Side-chain chemistry of a minibinder against a Roseobacteraceae plasmid stabilization protein

The site on this plasmid stabilization protein posed a mixed chemical problem. A binder had to cover a helical face of alanine, valine and leucine while accommodating the aspartates and arginines around it, whose charges are costly to bury.

The target sequence was: MTDLTINLPDDLHARLVLVAAAGGIDPEKLVRQILAVRVGVNRSSKEDPFSSVLLRNRPEDLLDLARTKPVFIRDVDHGDFVIVAQERYNDGSAPE

The starting design was an 89-residue minibinder of three helices: SEDEKTEEEAEILRNAIRSYTGDLESYKNKLLNIIAEFIDDLKKKQRKYERTGSGSRAARRRVKRRIRRLEKLEKLVDEIVPEVIKERQ

Predicted starting complex, target first:
């Protein structure tokens, strides 16, 4: 793991903290998930799902990731979900 | 449960506020202003649903639930920031 240190303006820092808290996720972890999705990396799994906060901001990026690998989502209110491309579900490639 | 969600939110918020190195009173005000902005945006959506008759019953309930959770978060900010200020003393 390699560090990247950035300065956040206080207003951006405050917004990040509030969004993360409302989503039940540590702010640093939320940042890692946002960055992963933005650069096309699906590290989500049943054990370590993406926060549903990501659905609000960039839903098309999540759909793009789901085309090749199931995207696991955790929502604080509705629980855990998986997004799969329908063609993969029909082929029996959907996650168990 | 609601209590477990509130405790988790409180812990996340507490840890973030503890790590903030600047003026905590100023930071508290920024947090409260942003929460007010989020609530105002949701209330505008609620009024649009009422004015136009749009929005499903479920969509309208989701807006109400989001407002209530933001109001809880506002209370948590008011409770936690003084706790952290006291800890620094």
């Amino acid at each position: 793991m390699t560090d990247l240190t950035i300065n956040l303006p206080d207003d951006l820092h405050a917004r990040l903290v509030l969004v993360a808290a409302a989503g039940g996720i540590d702010p640093e972890k939320l940042v890692r998930q946002i960055l992963a999705v933005r650069v096309g990396v699906n590290r989500s799994s049943k054990e370590d799902p993406f926060s549903s906060v990501l659905l609000r901001n960039r839903p098309e990026d999540l759909l793009d990731l789901a085309r090749t690998k199931p995207v696991f989502i955790r929502d604080v209110d509705h629980g855990d979900f998986v997004i799969v491309a329908q063609e993969r579900y029909n082929d029996g490639s959907a996650p168990e | 449960s609601e209590d477990e969600k509130t405790e988790e939110e409180a812990e996340i918020l507490r840890n973030a506020i503890r790590s903030y190195t600047g003026d905590l009173e100023s930071y508290k005000n920024k947090l409260l202003n942003i929460i007010a902005e989020f609530i105002d945006d949701l209330k505008k959506k609620q009024r649009k649903y009422e004015r136009t008759g749009s929005g499903s019953r479920a969509a309208r309930r989701r807006v109400k639930r989001r407002i209530r959770r933001l109001e809880k978060l506002e209370k948590l900010v008011d409770e936690i920031v003084p706790e952290v200020i006291k800890e620094r003393q």

Binder helix 1 lay against target Val17, Ala21 and the following loop, helix 2 covered target Ala14, Arg15 and Leu18, and helix 3 reached target Asp77. Each candidate was made from the best design so far, termed the parent. All structures and binding changes were computational predictions, not experimental observations.

1. When Lys30Leu + Arg62Gln was modeled, the complex was stabilized. In helix 2, Lys30 had touched only target Asp10, whereas leucine also reached Asp11 and Ala14, plausibly extending the nonpolar core. In helix 3, Gln62 grazed target Asp77 and His78, where arginine had made no lasting contact. Neither edit could be credited alone, and both were carried forward.

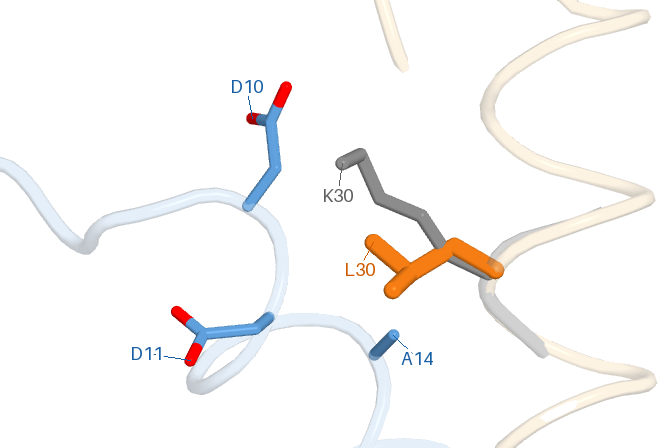
Lys30Leu beside target Asp10, Asp11 and Ala14, with the old side chain gray, the new one orange and target residues blue. Here and below, any dashes link polar atoms that lie close in one sampled model; some don't hold up in repeat predictions, and the text doesn't count them.

2. Leu30Val + Leu31Phe was examined next, and predicted binding was diminished. The shorter Val30 kept only target Asp11, while Phe31 added target Val17 to its contacts with Ala14 and Leu18. Thinner packing at one position or crowding at the other may have been responsible, and the parent was retained.

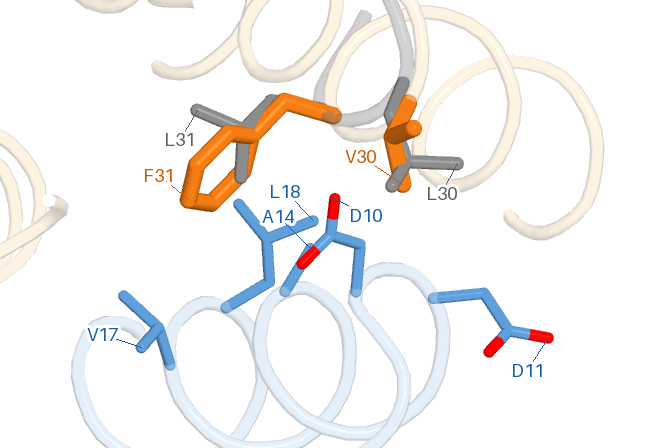
Leu30Val + Leu31Phe with target Asp10, Asp11, Ala14, Val17 and Leu18.

3. Against the parent, Ala16Tyr + Leu30Met was predicted to give a poorer binder. Tyr16 in helix 1 kept target Val17, reached Pro27 and hydrogen-bonded to Asp26, while Met30 preserved leucine's partners. Binder Lys5, however, lost its salt bridge to target Asp77, suggesting that local gains came at a cost elsewhere.

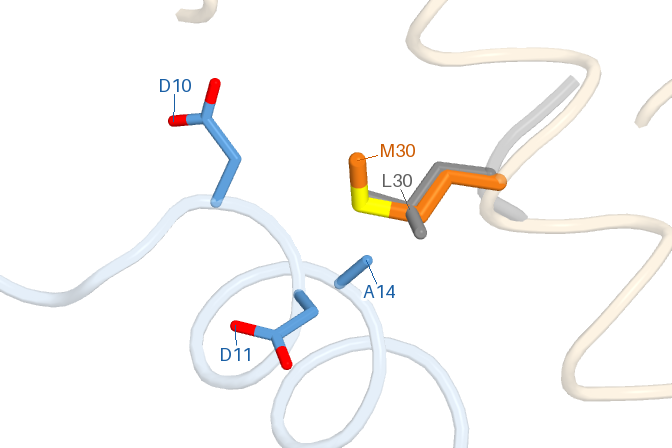
Leu30Met with target Asp10, Asp11 and Ala14.

4. With Arg65Tyr + Arg69Tyr in helix 3, computed binding suffered. Tyr65 still rested against target Asp77. Position 69 stayed against target Ala22 but exchanged a salt bridge with Asp77 for a hydrogen bond to the Ala21 backbone. Removing two positive charges beside an aspartate was a likely cost.

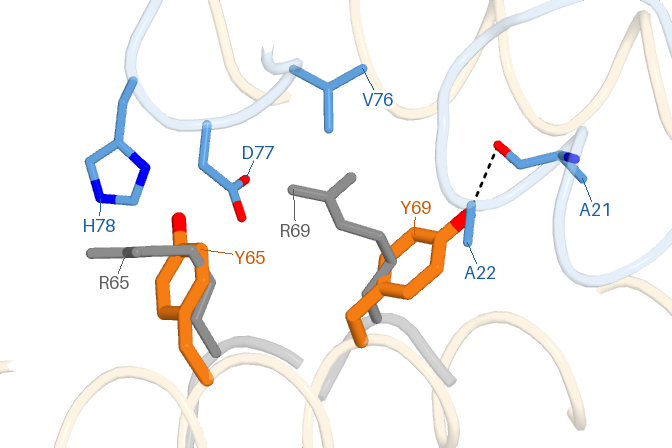
Arg65Tyr + Arg69Tyr with target Ala21, Ala22, Val76, Asp77 and His78.

5. Ala16Met + Leu30Arg: predicted binding deteriorated sharply. Met16 reached beyond target Val17 to His13 and Pro27, and Arg30 added a salt bridge to target Asp10, while binder Glu8 left target Gly24. These contacts did not explain so large a decline, although crowding or partial burial of the arginine might have contributed.

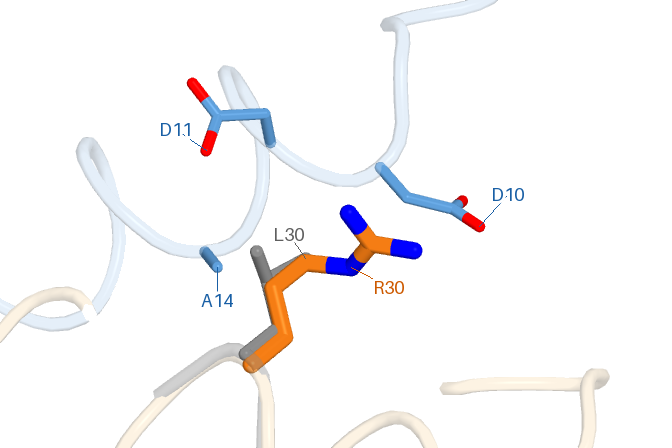
Leu30Arg with target Asp10, Asp11 and Ala14.

6. When Leu13Pro + Leu30Phe was modeled, the complex was greatly destabilized. The leucines had covered target Ala21 and the patch of Asp10, Asp11 and Ala14, respectively, but this candidate could not be placed reliably. Proline, lacking a backbone amide hydrogen, may have disrupted helix 1, and phenylalanine may have been too bulky.

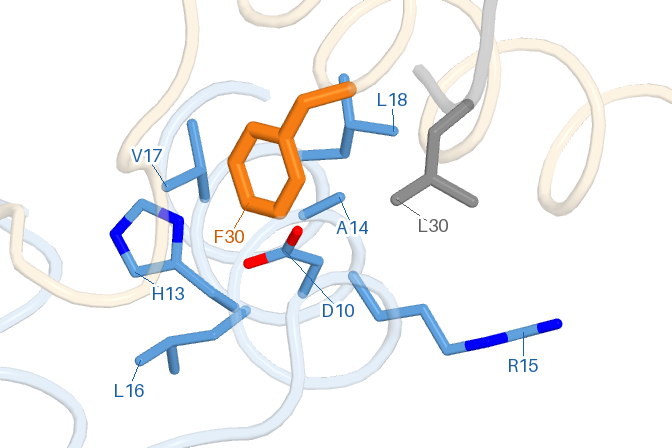
Leu30Phe, laid onto the parent's pose, with target Asp10 and His13 through Leu18.

7. The next candidate carried Tyr27Leu + Leu31Val, and expected binding was greatly diminished. In helix 2, Tyr27 had hydrogen-bonded to target His13, and Leu31 had covered target Ala14 and Leu18. No dependable bound arrangement emerged, so the lost hydroxyl and reduced packing remained inferred causes.

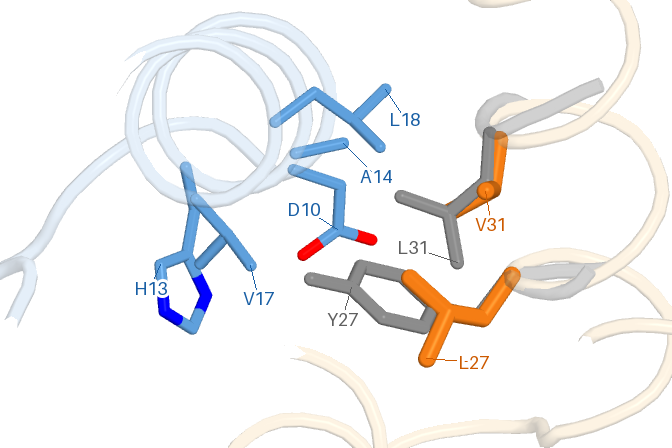
Tyr27Leu + Leu31Val with target Asp10, His13, Ala14, Val17 and Leu18.

8. Relative to the parent, Glu9Ala was predicted to yield a better binder. The glutamate in helix 1 had only brushed target Ala21 and Ala22, whereas alanine settled against Ala21, and binder Lys5 gained packing against target Val76. A methyl group probably suited this nonpolar surface better than a carboxylate. The candidate became the parent.

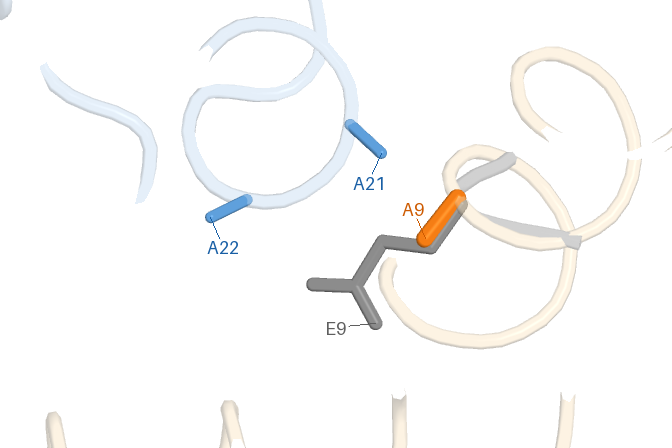
Glu9Ala with target Ala21 and Ala22.

9. As for Ala9Glu + Arg66Gln, modeled binding was essentially unaffected. Restoring glutamate loosened the contact with target Ala21, and binder Lys5 lost its packing against target Val76 and salt bridge to Asp77. Gln66 in helix 3 removed a positive charge near target Arg56, which perhaps compensated. The parent kept Ala9 and Arg66.

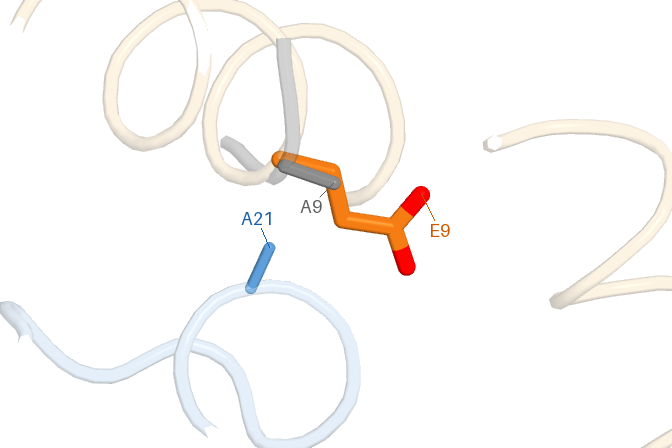
Ala9Glu with target Ala21.

10. Leu13His + Leu30Ile: computed binding deteriorated. His13 extended from target Ala21 to Val17 and Leu18, setting a polar ring against nonpolar groups. Binder Ile30 and Leu31 both lost target Ala14, and binder Ile12 lost target Gly24 and Ile25, suggesting that both helices were less well seated.

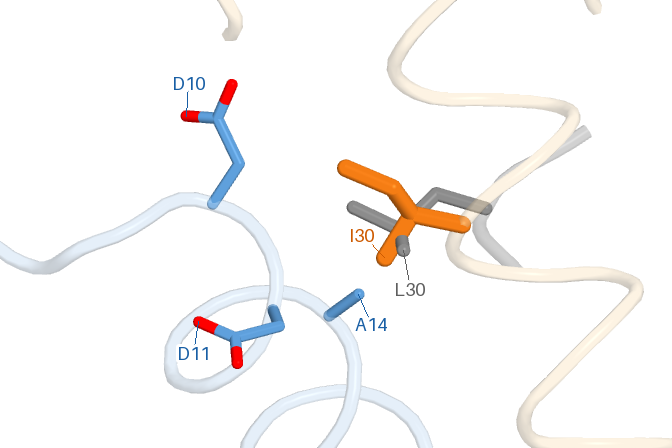
Leu30Ile with target Asp10, Asp11 and Ala14.

11. When Ser26Lys was modeled, the stability of the complex was little changed. The serine in helix 2 had no persistent partner, and lysine merely skimmed target Asp10, while binder Leu30 lost target Ala14. A nearby opposite charge apparently offered little without a salt bridge, and the edit was not kept.

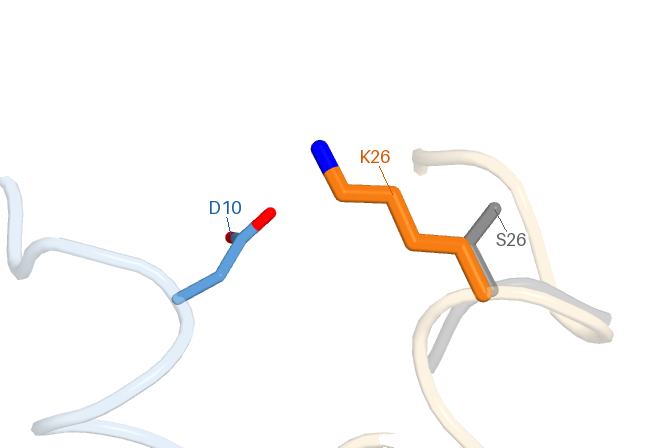
Ser26Lys with target Asp10.

12. Leu73Met was then examined, and predicted binding was about the same. This helix 3 position kept target Ala22 and gained Leu18, but binder Arg69 lost its contact with target Ala22. Packing seemed merely redistributed, and the parent stood.

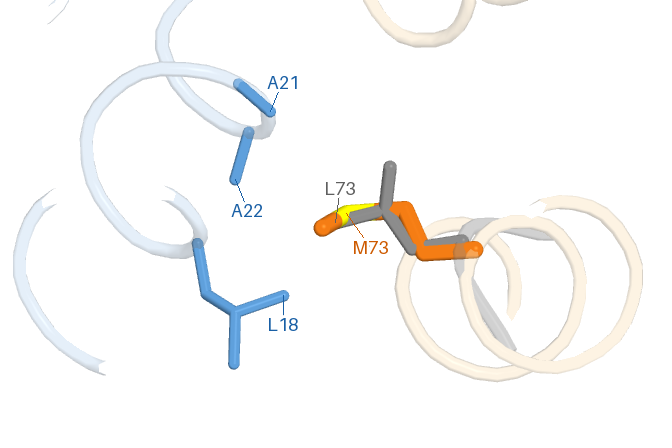
Leu73Met with target Leu18, Ala21 and Ala22.

13. Against the parent, Ile34Pro + Leu73Arg was predicted to make a poorer binder. Pro34 kept target Arg15 and Leu18 but lost Ala14, and binder Glu37 lost its salt bridge to target Arg15, consistent with proline distorting helix 2. Arg73 still met target Ala22, and its share of the decline was unresolved.

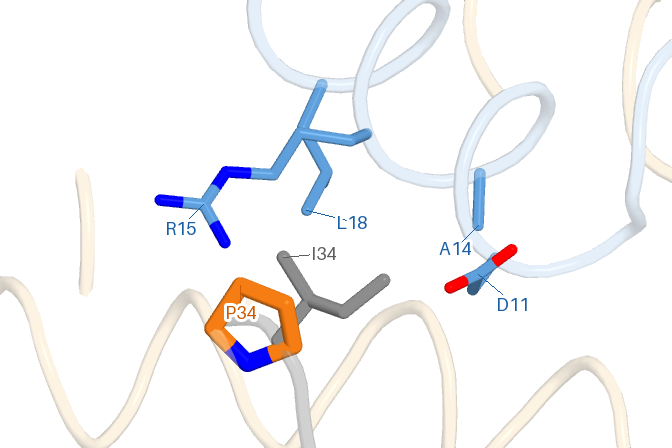
Ile34Pro with target Asp11, Ala14, Arg15 and Leu18.

14. With Glu8Thr + Ile12Tyr in helix 1, computed binding was largely unaffected. Thr8 relinquished target Gly24, while Tyr12 kept target Ile25 and Pro27 and traded Ala21 and Gly24 for Asp26. The target loop appeared to tolerate different packing arrangements, but neither edit was adopted.

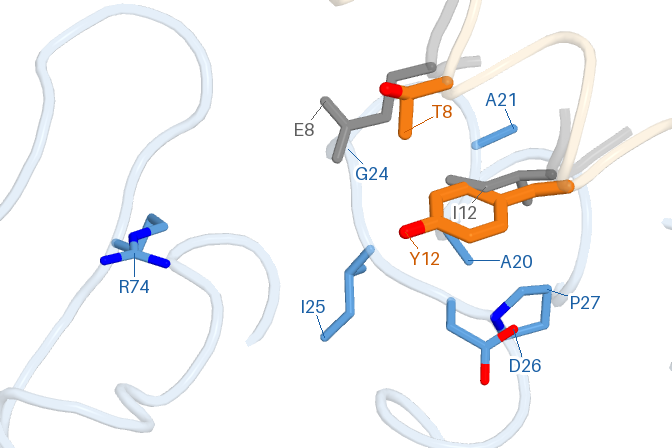
Glu8Thr + Ile12Tyr with target Ala21, Gly24, Ile25, Asp26 and Pro27.

15. Tyr27Asp + Ile34Gln: predicted binding fell far below that of the parent. Asp27 lost tyrosine's hydrogen bond to target His13 and its packing against His13 and Ala14. Gln34 only grazed target Ala14, Arg15 and Leu18, which isoleucine had covered, and binder Tyr20 parted from target Asp10. These polar replacements probably left the central nonpolar patch poorly covered.

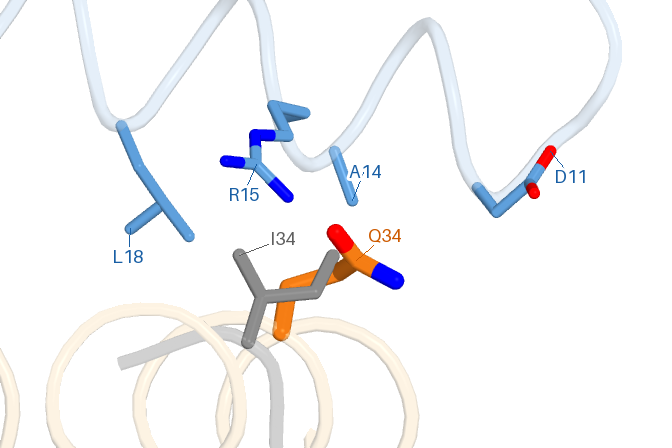
Ile34Gln with target Asp11, Ala14, Arg15 and Leu18.

16. When Leu13Ile + Pro82Glu was modeled, the complex was stabilized. Ile13 kept target Ala21 and, along with binder Phe38, gained target Leu18, although binder Leu30, Arg65 and Arg69 each shed some packing. Position 82 made no lasting target contact in either form, but replacing proline may have steadied helix 3. Their contributions could not be separated, and both edits were carried forward.

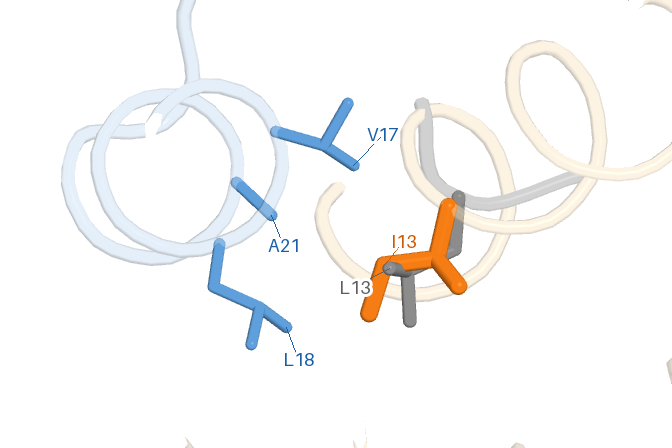
Leu13Ile with target Val17, Leu18 and Ala21.

17. Ile35Arg + Arg66Leu was examined, and expected binding held steady. Arg35 in helix 2 scarcely reached target Leu18, against which isoleucine had packed, and binder Ile13 and Leu31 also lost that residue. Leu66 brushed target Asp77 and removed the like charge near Arg56, possibly offsetting those losses. The parent was retained.

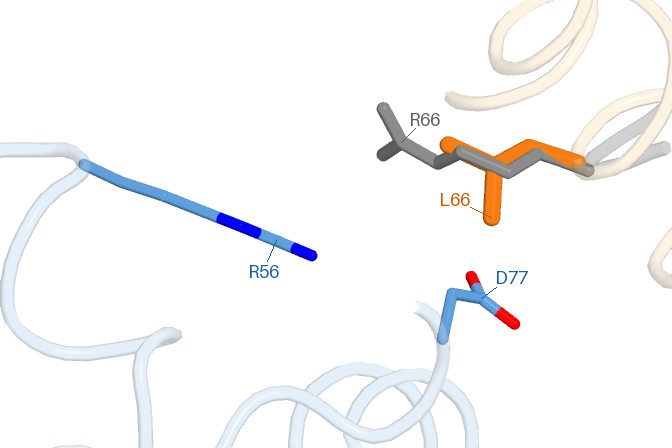
Arg66Leu with target Arg56 and Asp77.

The best design was candidate 16, which carried Glu9Ala + Leu13Ile + Lys30Leu + Arg62Gln + Pro82Glu. It had a confidently modeled interface and was predicted to bind far better than the starting design.

Its sequence was: SEDEKTEEAAEIIRNAIRSYTGDLESYKNLLLNIIAEFIDDLKKKQRKYERTGSGSRAARRQVKRRIRRLEKLEKLVDEIVEEVIKERQ

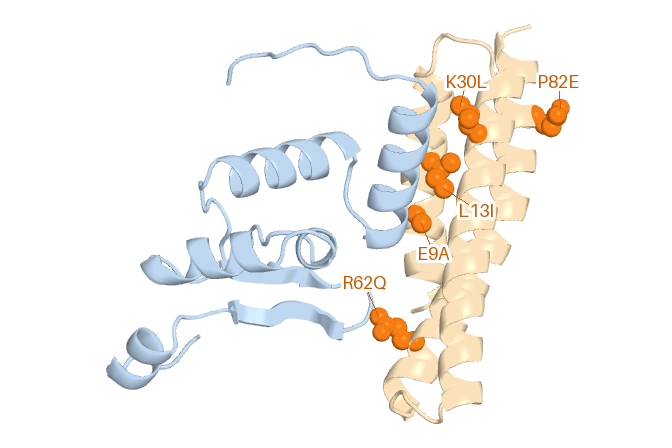
The final complex, with the target pale blue, the binder pale orange and side chains differing from the start as orange spheres.

Overall, the predictions favored close nonpolar coverage of target Ala14, Val17, Leu18 and Ala21. The binder supplied small side chains at positions 9 and 16, aliphatic ones at 12, 13, 31, 34 and 35, and an aromatic ring at 38. Leucine was favored at the neighboring position 30, although every alternative there was accompanied by a second edit.

Around this core, the favored design hydrogen-bonded through Tyr20 and Tyr27 to target Asp10 and His13, respectively, paired Glu37 with target Arg15, and met target Asp77 with Lys5, Gln62 and Arg69. The predictions disfavored candidates that placed proline in the interface helices, enlarged binder Ala16, replaced Tyr27 or Leu31, or removed both Arg65 and Arg69, though all these cautions rested on paired edits. Additional contacts alone did not reliably improve predicted binding, and matching side-chain size and polarity to the target surface appeared to matter more.